Student: The target is the DUF2087 domain-containing protein from Microbacterium sp. GCS4: MIRGEDNPIDLSRWIDADGRITQYPRRAAARAALLQTIGEGLLQPGEHLTEPEVNSRLERHTDDIPTLRRYLIVHGVLSRDADGSAYWRT

The starting nanobody, numbered sequentially, is: QVQLQESGGGLVQAGGSLRLSCATSTHISRKYSLAWFRQAPGKEREFVAVLYLFLDRTDYANSVKNRFTISRDNAKNTVYLQMNSLKPEDTAVYYCAAEEGLTLTTNPNYYDNWGQGTQVTVSS

Structure prediction before any mutation:
């Protein structure tokens, strides 16, 4: 999905000046856009990370790492191995 | 409200290099996108390069990719456009612009803070 082309979602109400999430959007479209945007900045296509490496990058967006990581998986922004040993962009 | 001022434009021979600067009036939060646009006579303003601070990512128009580099010196509140291998087609007024809505777009209509522009002229 091309963000920002026709009618981009303004995500600024859920992000502070340091780029940290202040609240997750309640509407599914806004939440999906926020998570997709974070995923695009988190990993490059083809990059594979361990869970500690993912956690380290997630720190810039939240203190509640497990919640954001789970959202990214559940919403299909990131994928992981069955045993959780590696993460990558879906 | 951030204010932007461009400098560094001028006359340069084809194949040459030039670095544009855009001074910002305050420290720019990570919610900003900072971009360069250009406008040649009789043409619409077109996207050149963007720095998405939220993503720590850059993007470029196809016509300038691999020749131009956008960067930022956070300590100096300055955004740069390094322009290498310049062509006569790069002749334009270059504008610095900022957008704070996290729309992450290259559409100039979503940029609400603009500099006054600096002329770049590339002679053959």
């Amino acid at each position: 999905m091309i963000r920002g082309e026709d009618n981009p979602i303004d995500l600024s109400r859920w992000i502070d000046a340091d780029g940290r999430i202040t609240q997750y959007p309640r509407r599914a479209a806004a939440r999906a856009a926020l998570l997709q945007t974070i995923g695009e900045g988190l990993l490059q296509p083809g990059e594979h990370l361990t869970e500690p490496e993912v956690n380290s990058r997630l720190e810039r967006h939240t203190d509640d790492i497990p919640t954001l990581r789970r959202y990214l998986i559940v919403h299909g922004v990131l994928s992981r191995d069955a045993d959780g040993s590696a993460y990558w962009r879906t | 409200q951030v204010q932007l001022q461009e400098s560094g434009g001028g006359l340069v021979q084809a194949g040459g290099s030039l670095r544009l600067s855009c001074a910002t009036s305050t420290h720019i939060s990570r919610k900003y996108s900072l971009a360069w646009f250009r406008q040649a006579p009789g043409k619409e303003r077109e996207f050149v390069a963007v720095l998405y601070l939220f993503l720590d990512r850059t993007d470029y128009a196809n016509s300038v990719k691999n020749r131009f580099t956008i960067s930022r010196d956070n300590a100096k509140n300055t955004v740069y456009l390094q322009m290498n291998s310049l062509k006569p087609e790069d002749t334009a007024v270059y504008y610095c612009a900022a957008e704070e809505g996290l729309t992450l777009t290259t559409n100039p209509n979503y940029y609400d803070n603009w500099g006054q522009g600096t002329q770049v002229t590339v002679s053959s």

Tutor: All structures and binding outcomes here are computed rather than measured.

Student: Assume Thr105His is introduced in the nanobody's CDR3. Is binding predicted to drop?

Tutor: Yes, it's predicted to drop. Neither design can be placed reliably on the target, so contacts offer no explanation.

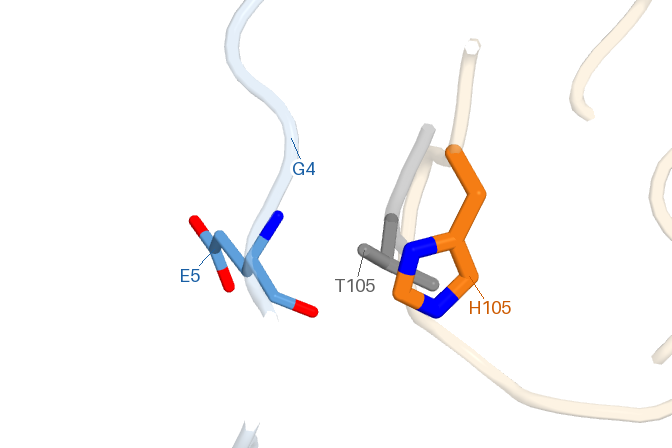
Thr105His near target Gly4 and Glu5, with the old side chain gray, the new one orange and target residues blue. Each close-up shows one of several predicted models, with close polar atoms joined by dashes; the discussion ignores those that don't recur across predictions.

Student: Say whether Asp56His, in CDR2, raises predicted binding.

Tutor: It does, and this mutant becomes the parent. The model now settles on a binding position, with His56 just brushing target Asp18. Removing a negative charge near that acid may help, though so faint a contact explains little.

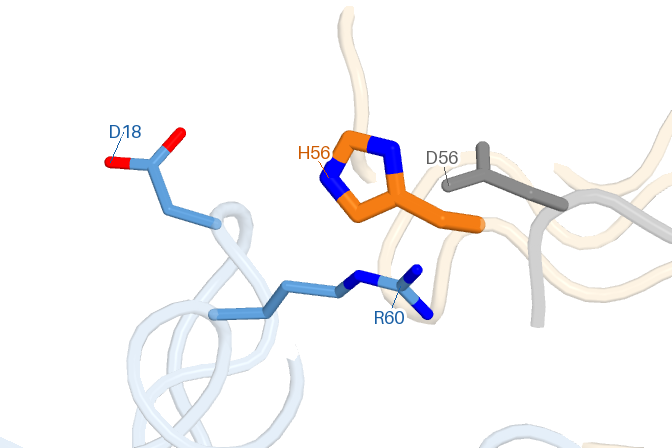
Asp56His with target Asp18 and Arg60.

Student: Is the Phe54Tyr mutant a predicted upgrade or downgrade?

Tutor: A downgrade. In CDR2, Phe54 rests against target Ile15 and Ala17 and forms a backbone hydrogen bond with Gly19. With tyrosine, the placement becomes uncertain. The added hydroxyl probably suits this nonpolar patch poorly.

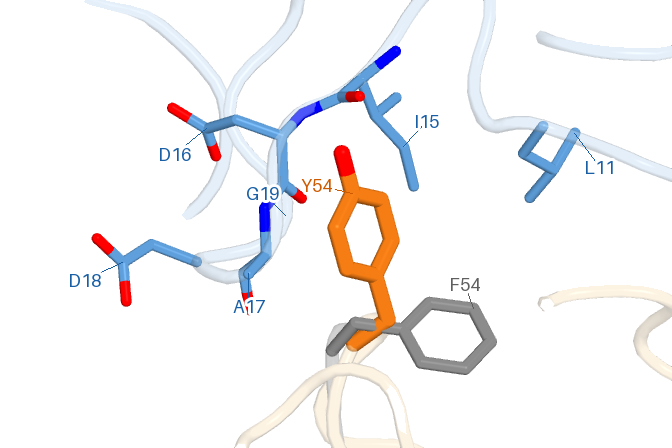
Phe54Tyr laid onto the parent's pose, near target Ile15, Ala17 and Gly19.

Student: Do Arg30Ser and Leu104Phe together strengthen or weaken the modelled complex?

Tutor: They weaken it, leaving no dependable binding position. In the parent, CDR1's Arg30 touches target Ala17 and forms a salt bridge with Asp18. CDR3's Leu104 nestles against target Ile9, Leu11 and Thr37, with a backbone hydrogen bond to Ile9. Either the lost charge or the bulkier ring could be responsible.

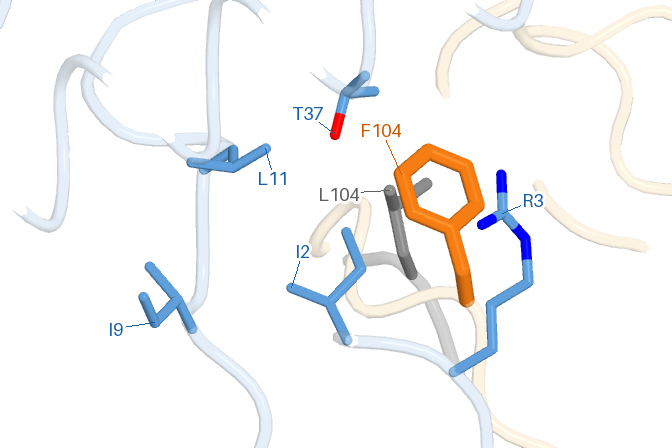
Leu104Phe with target Ile9, Leu11 and Thr37.

Student: Suppose we introduce Tyr52Arg and Asp59Tyr in CDR2. Is binding predicted to drop?

Tutor: Yes, sharply. Tyr52 has no lasting target contact and Asp59 only grazes target Met1, yet the mutant has no reliable placement. Those contacts don't account for the loss.

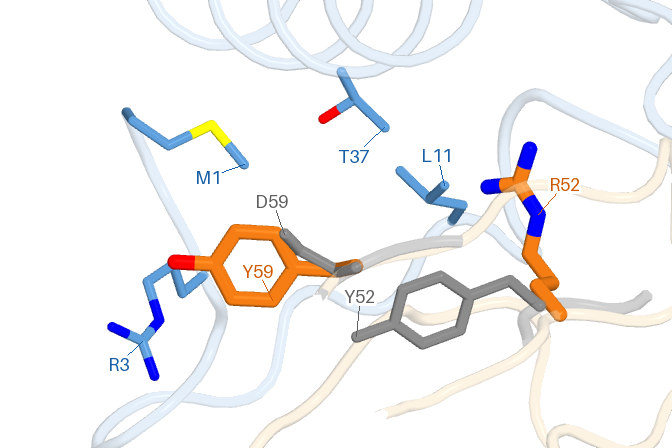
Asp59Tyr and Tyr52Arg laid onto the parent's pose, near target Met1, Arg3, Leu11 and Thr37.

Student: Does Arg57Gln, also in CDR2, raise predicted binding?

Tutor: It does, and it is carried forward. Arg57 lies against target Glu40 and Gly41, forms a salt bridge with Glu40 and hydrogen-bonds to Thr37's backbone. Glutamine gives up Glu40, keeps the other two and adds a hydrogen bond to target Arg3. Binder Phe47 and Thr106 also gain contact with target Ile2, and binder Leu104 with Arg3. A neutral amide plausibly lets the target's N-terminal stretch, with its positive arginine, settle closer.

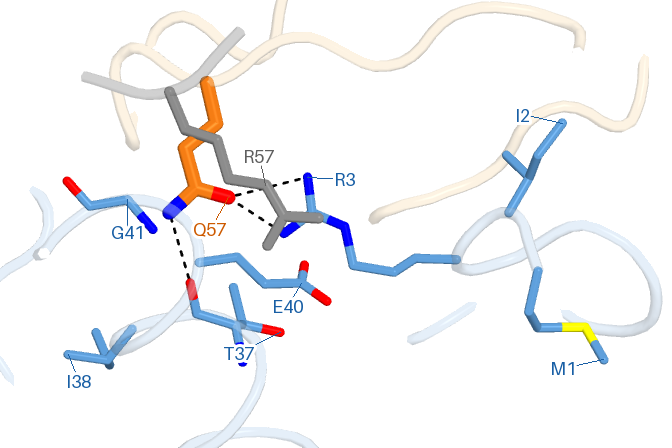
Arg57Gln with target Arg3, Thr37, Glu40 and Gly41.

Student: For predicted binding, is Thr103Phe in CDR3 an upgrade or a downgrade?

Tutor: A downgrade. Both side chains touch target Pro8 and Asp10, so the ring finds no new partner. Binder Thr105 and Asn107 gain hydrogen bonds to the backbone of target Gly4 and Asp6, but binder Leu104 loses target Arg3. The extra bulk may shift the loop unfavorably.

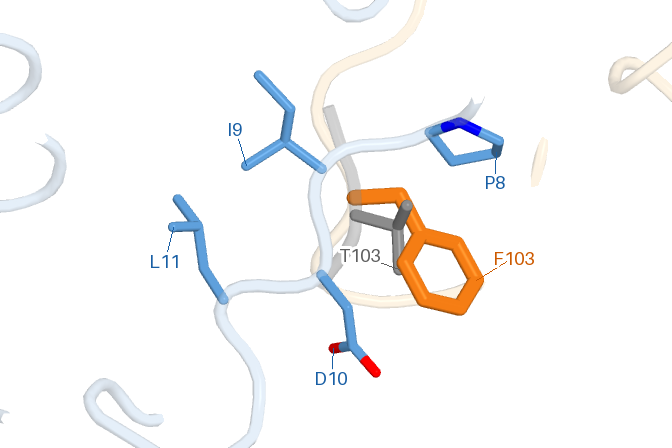
Thr103Phe with target Pro8 and Asp10.

Student: Do His56Asp and CDR3's Glu99Arg strengthen or weaken the predicted complex?

Tutor: They strengthen it, and both enter the parent. His56 by now touches and hydrogen-bonds to target Arg60; aspartate makes a salt bridge there instead. Binder Leu102 also gains contact with target Ile15. Position 99 has no steady partner with either residue. The charge pairing is an attractive explanation, but replacing Asp56 helped earlier, so its value may depend on the surrounding sequence, or Arg99 may contribute indirectly.

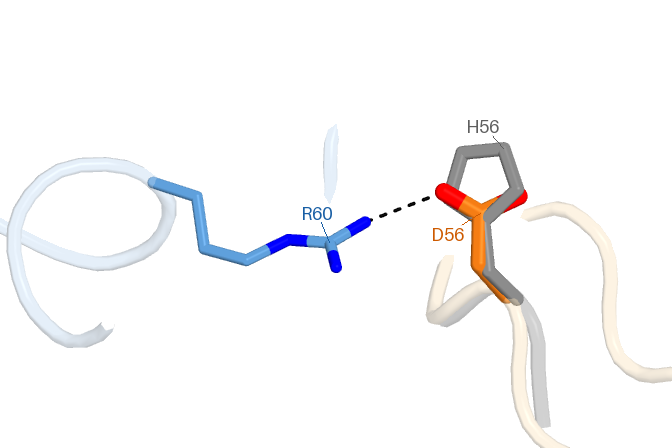
His56Asp with target Arg60.

Student: Assume Tyr52Val and Thr106Arg come in together. Is binding predicted to drop?

Tutor: Yes, steeply, and the binding position becomes unclear. Tyr52 only skims target Arg3, while CDR3's Thr106 sits against target Ile2 and shares a backbone hydrogen bond with Gly4. A long, positive side chain might disturb that close fit, but the valine could equally be responsible.

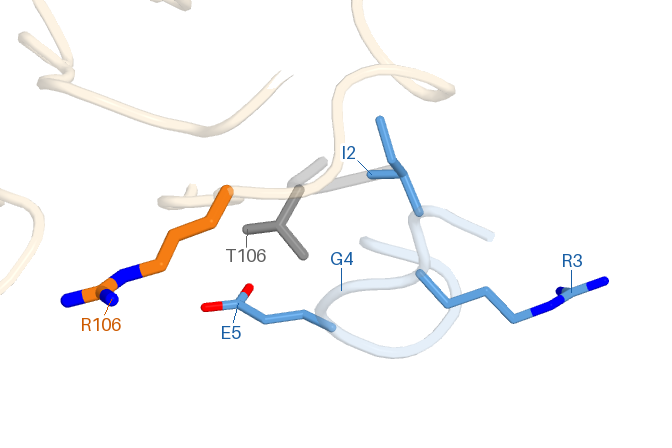
Thr106Arg with target Ile2, Arg3, Gly4 and Glu5.

Student: Say whether Tyr52Asp alone raises predicted binding.

Tutor: It doesn't; it lowers it greatly. An acid near target Arg3 sounds promising, yet no trustworthy placement emerges. Since tyrosine hardly contacts the target, its ring may instead support the nanobody's loops. That would also fit the losses in the arginine and valine mutants.

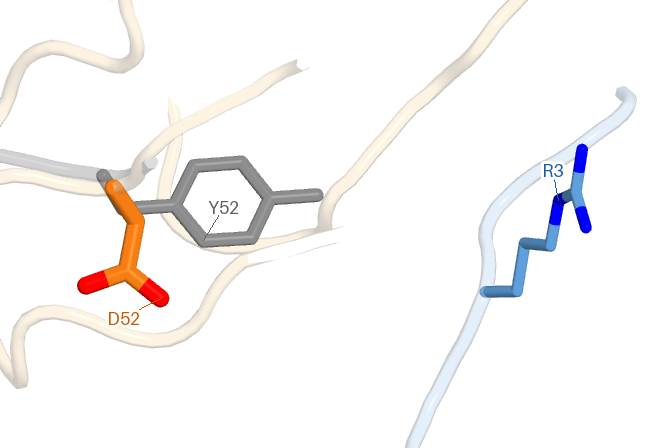
Tyr52Asp with target Arg3.

Student: Is Phe54Tyr with Thr105Ile a predicted upgrade or downgrade?

Tutor: A large downgrade. The parent's Phe54 contacts target Ile15, Ala17 and Gly19, and Thr105 leans on target Pro8. The mutant can't be positioned with confidence. Tyr54 was unfavorable by itself earlier, so isoleucine's share is unknown.

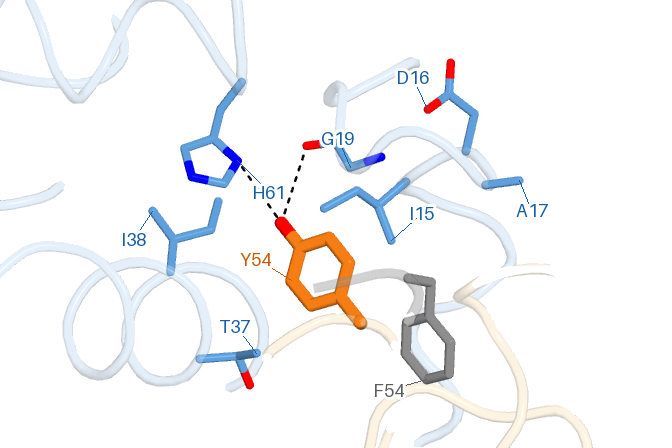
Phe54Tyr with target Ile15, Ala17 and Gly19.

Student: Do Arg30Ser and Asp56Gly strengthen or weaken the computed complex?

Tutor: They weaken it greatly. Ser30 keeps the hydrogen bond to target Ala17's backbone but loses the packing there and the salt bridge to Asp18. Gly56 scarcely reaches target Arg60, so that salt bridge goes too. Binder Gln57 and Leu104 lose target Arg3. Binder Thr105 and Asn107 gain hydrogen bonds to the target backbone, and Arg30 no longer crowds Arg60 with a like charge, but this apparently can't compensate.

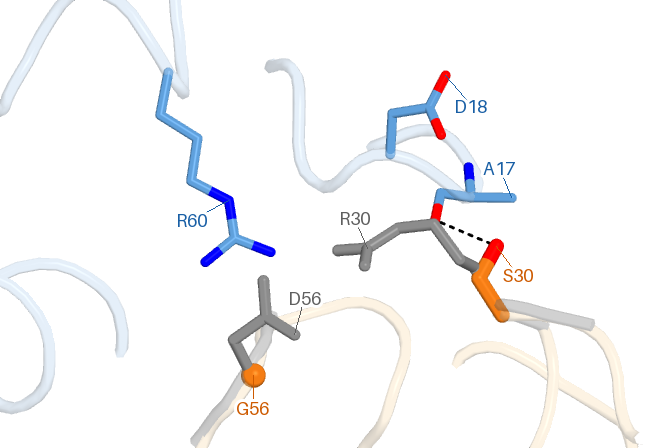
Arg30Ser and Asp56Gly with target Ala17, Asp18 and Arg60.

Student: Suppose Phe54Tyr is paired with Thr105Ala. Is binding predicted to drop?

Tutor: Yes, heavily, again without a settled placement. Alanine offers less surface to target Pro8 than threonine does. Still, Tyr54 mutants fare poorly with threonine, isoleucine or alanine at 105, which points toward the hydroxyl near target Ile15 and Ala17.

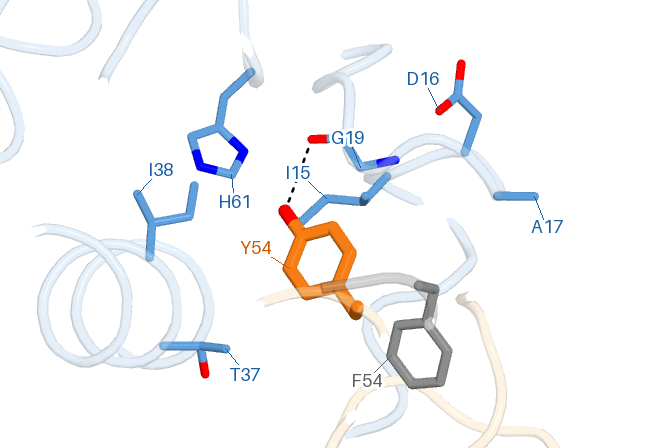
Phe54Tyr beside target Ile15, Asp16, Ala17 and Gly19.

Student: Do Gln57Tyr and CDR3's Tyr110Asp raise predicted binding?

Tutor: They don't; they lower it greatly. Tyr57 touches target Thr37 and hydrogen-bonds to Glu40, but lacks glutamine's bonds to Arg3 and Thr37's backbone. Asp110 barely reaches target Pro8, where the ring had rested. Binder residues 54 to 56 gain some packing, while binder Arg30 loses its bonds to target Ala17 and Asp18, and binder Leu102 loses target Ile15. The interface seems to shift, through either mutation or both.

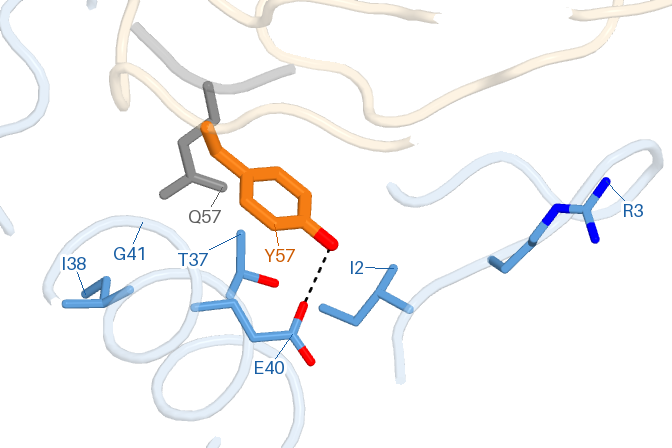
Gln57Tyr with target Arg3, Thr37, Glu40 and Gly41.

Student: Is Leu53Gly with Gln57Arg a predicted upgrade or downgrade?

Tutor: A downgrade. Position 53, in CDR2, has no stable target contact either way. Arg57 regains the salt bridge to target Glu40 but loses glutamine's links to Arg3, Thr37 and Gly41. Binder Leu104 also loses Arg3, though binder Thr106 gains a hydrogen bond to target Glu5's backbone. This agrees with the earlier preference for glutamine, although glycine might also loosen the loop.

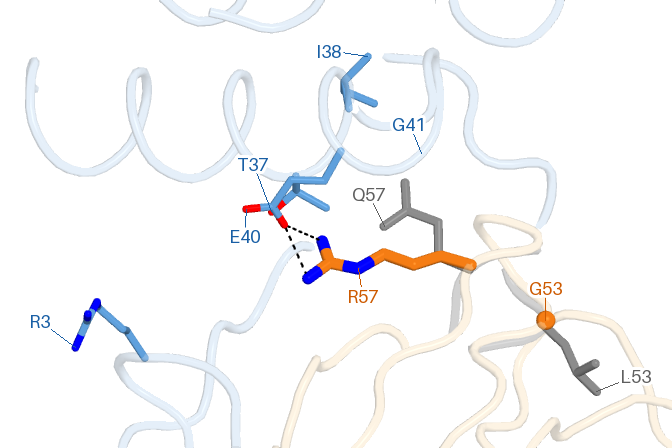
Gln57Arg and Leu53Gly with target Arg3, Thr37, Glu40 and Gly41.

Student: Does Tyr110Phe strengthen or weaken the modelled complex?

Tutor: Neither, so the parent stays. Both rings lie against target Pro8, suggesting that the hydroxyl adds little.

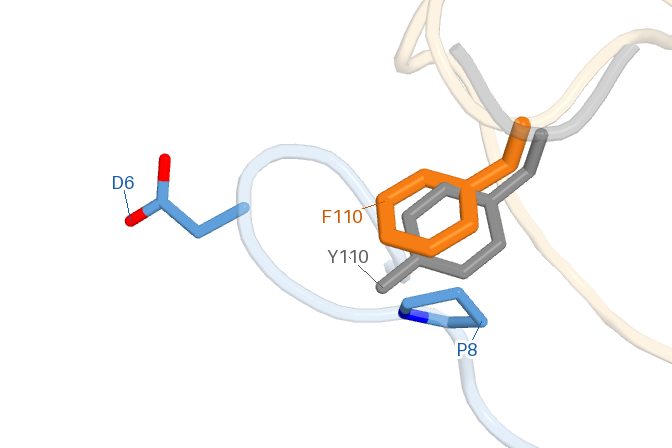
Tyr110Phe with target Asp6 and Pro8.

Student: Which design comes out best overall?

Tutor: The one carrying Arg57Gln and Glu99Arg, with position 56 back at aspartate. It is predicted to bind far better than the start, through a confidently modelled interface. Its sequence is: QVQLQESGGGLVQAGGSLRLSCATSTHISRKYSLAWFRQAPGKEREFVAVLYLFLDQTDYANSVKNRFTISRDNAKNTVYLQMNSLKPEDTAVYYCAAREGLTLTTNPNYYDNWGQGTQVTVSS

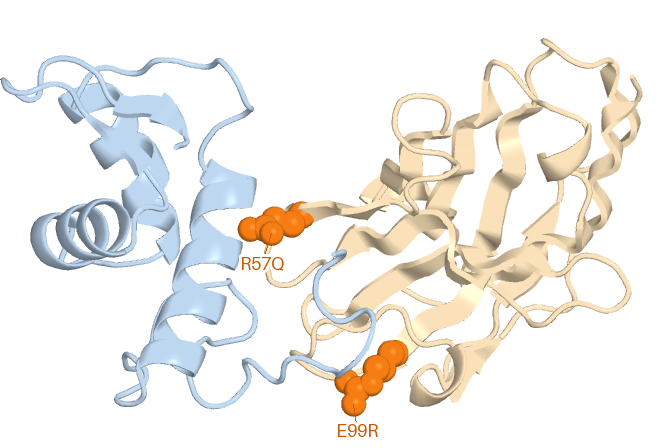
The final complex, with the target pale blue, the binder pale orange and side chains that differ from the start as orange spheres.

Student: What does this target want from a binder?

Tutor: The predictions favor a CDR3 that runs along the target's N-terminal loop. Binder Leu102, Leu104 and Thr106 make backbone hydrogen bonds there, and the leucines cover hydrophobic residues including target Ile9, Leu11 and Ile15. Small threonines at binder positions 103 and 105 and a ring at 110, tyrosine or phenylalanine, surround target Pro8. Nonpolar binder Phe54 and Leu55 meet target Ile15, and framework Phe47 meets target Ile2.

Among the binder's polar residues, the predictions favor neutral Gln57 linking target Arg3 and Thr37, positive Arg30 facing Asp18 and, in this sequence, negative Asp56 facing Arg60. Arg99 is retained without a demonstrated role. They disfavor a hydroxyl on the ring at 54, a bulky ring at 103, arginine at 57, removing both salt bridges, and replacing Tyr52, however little it touches the target.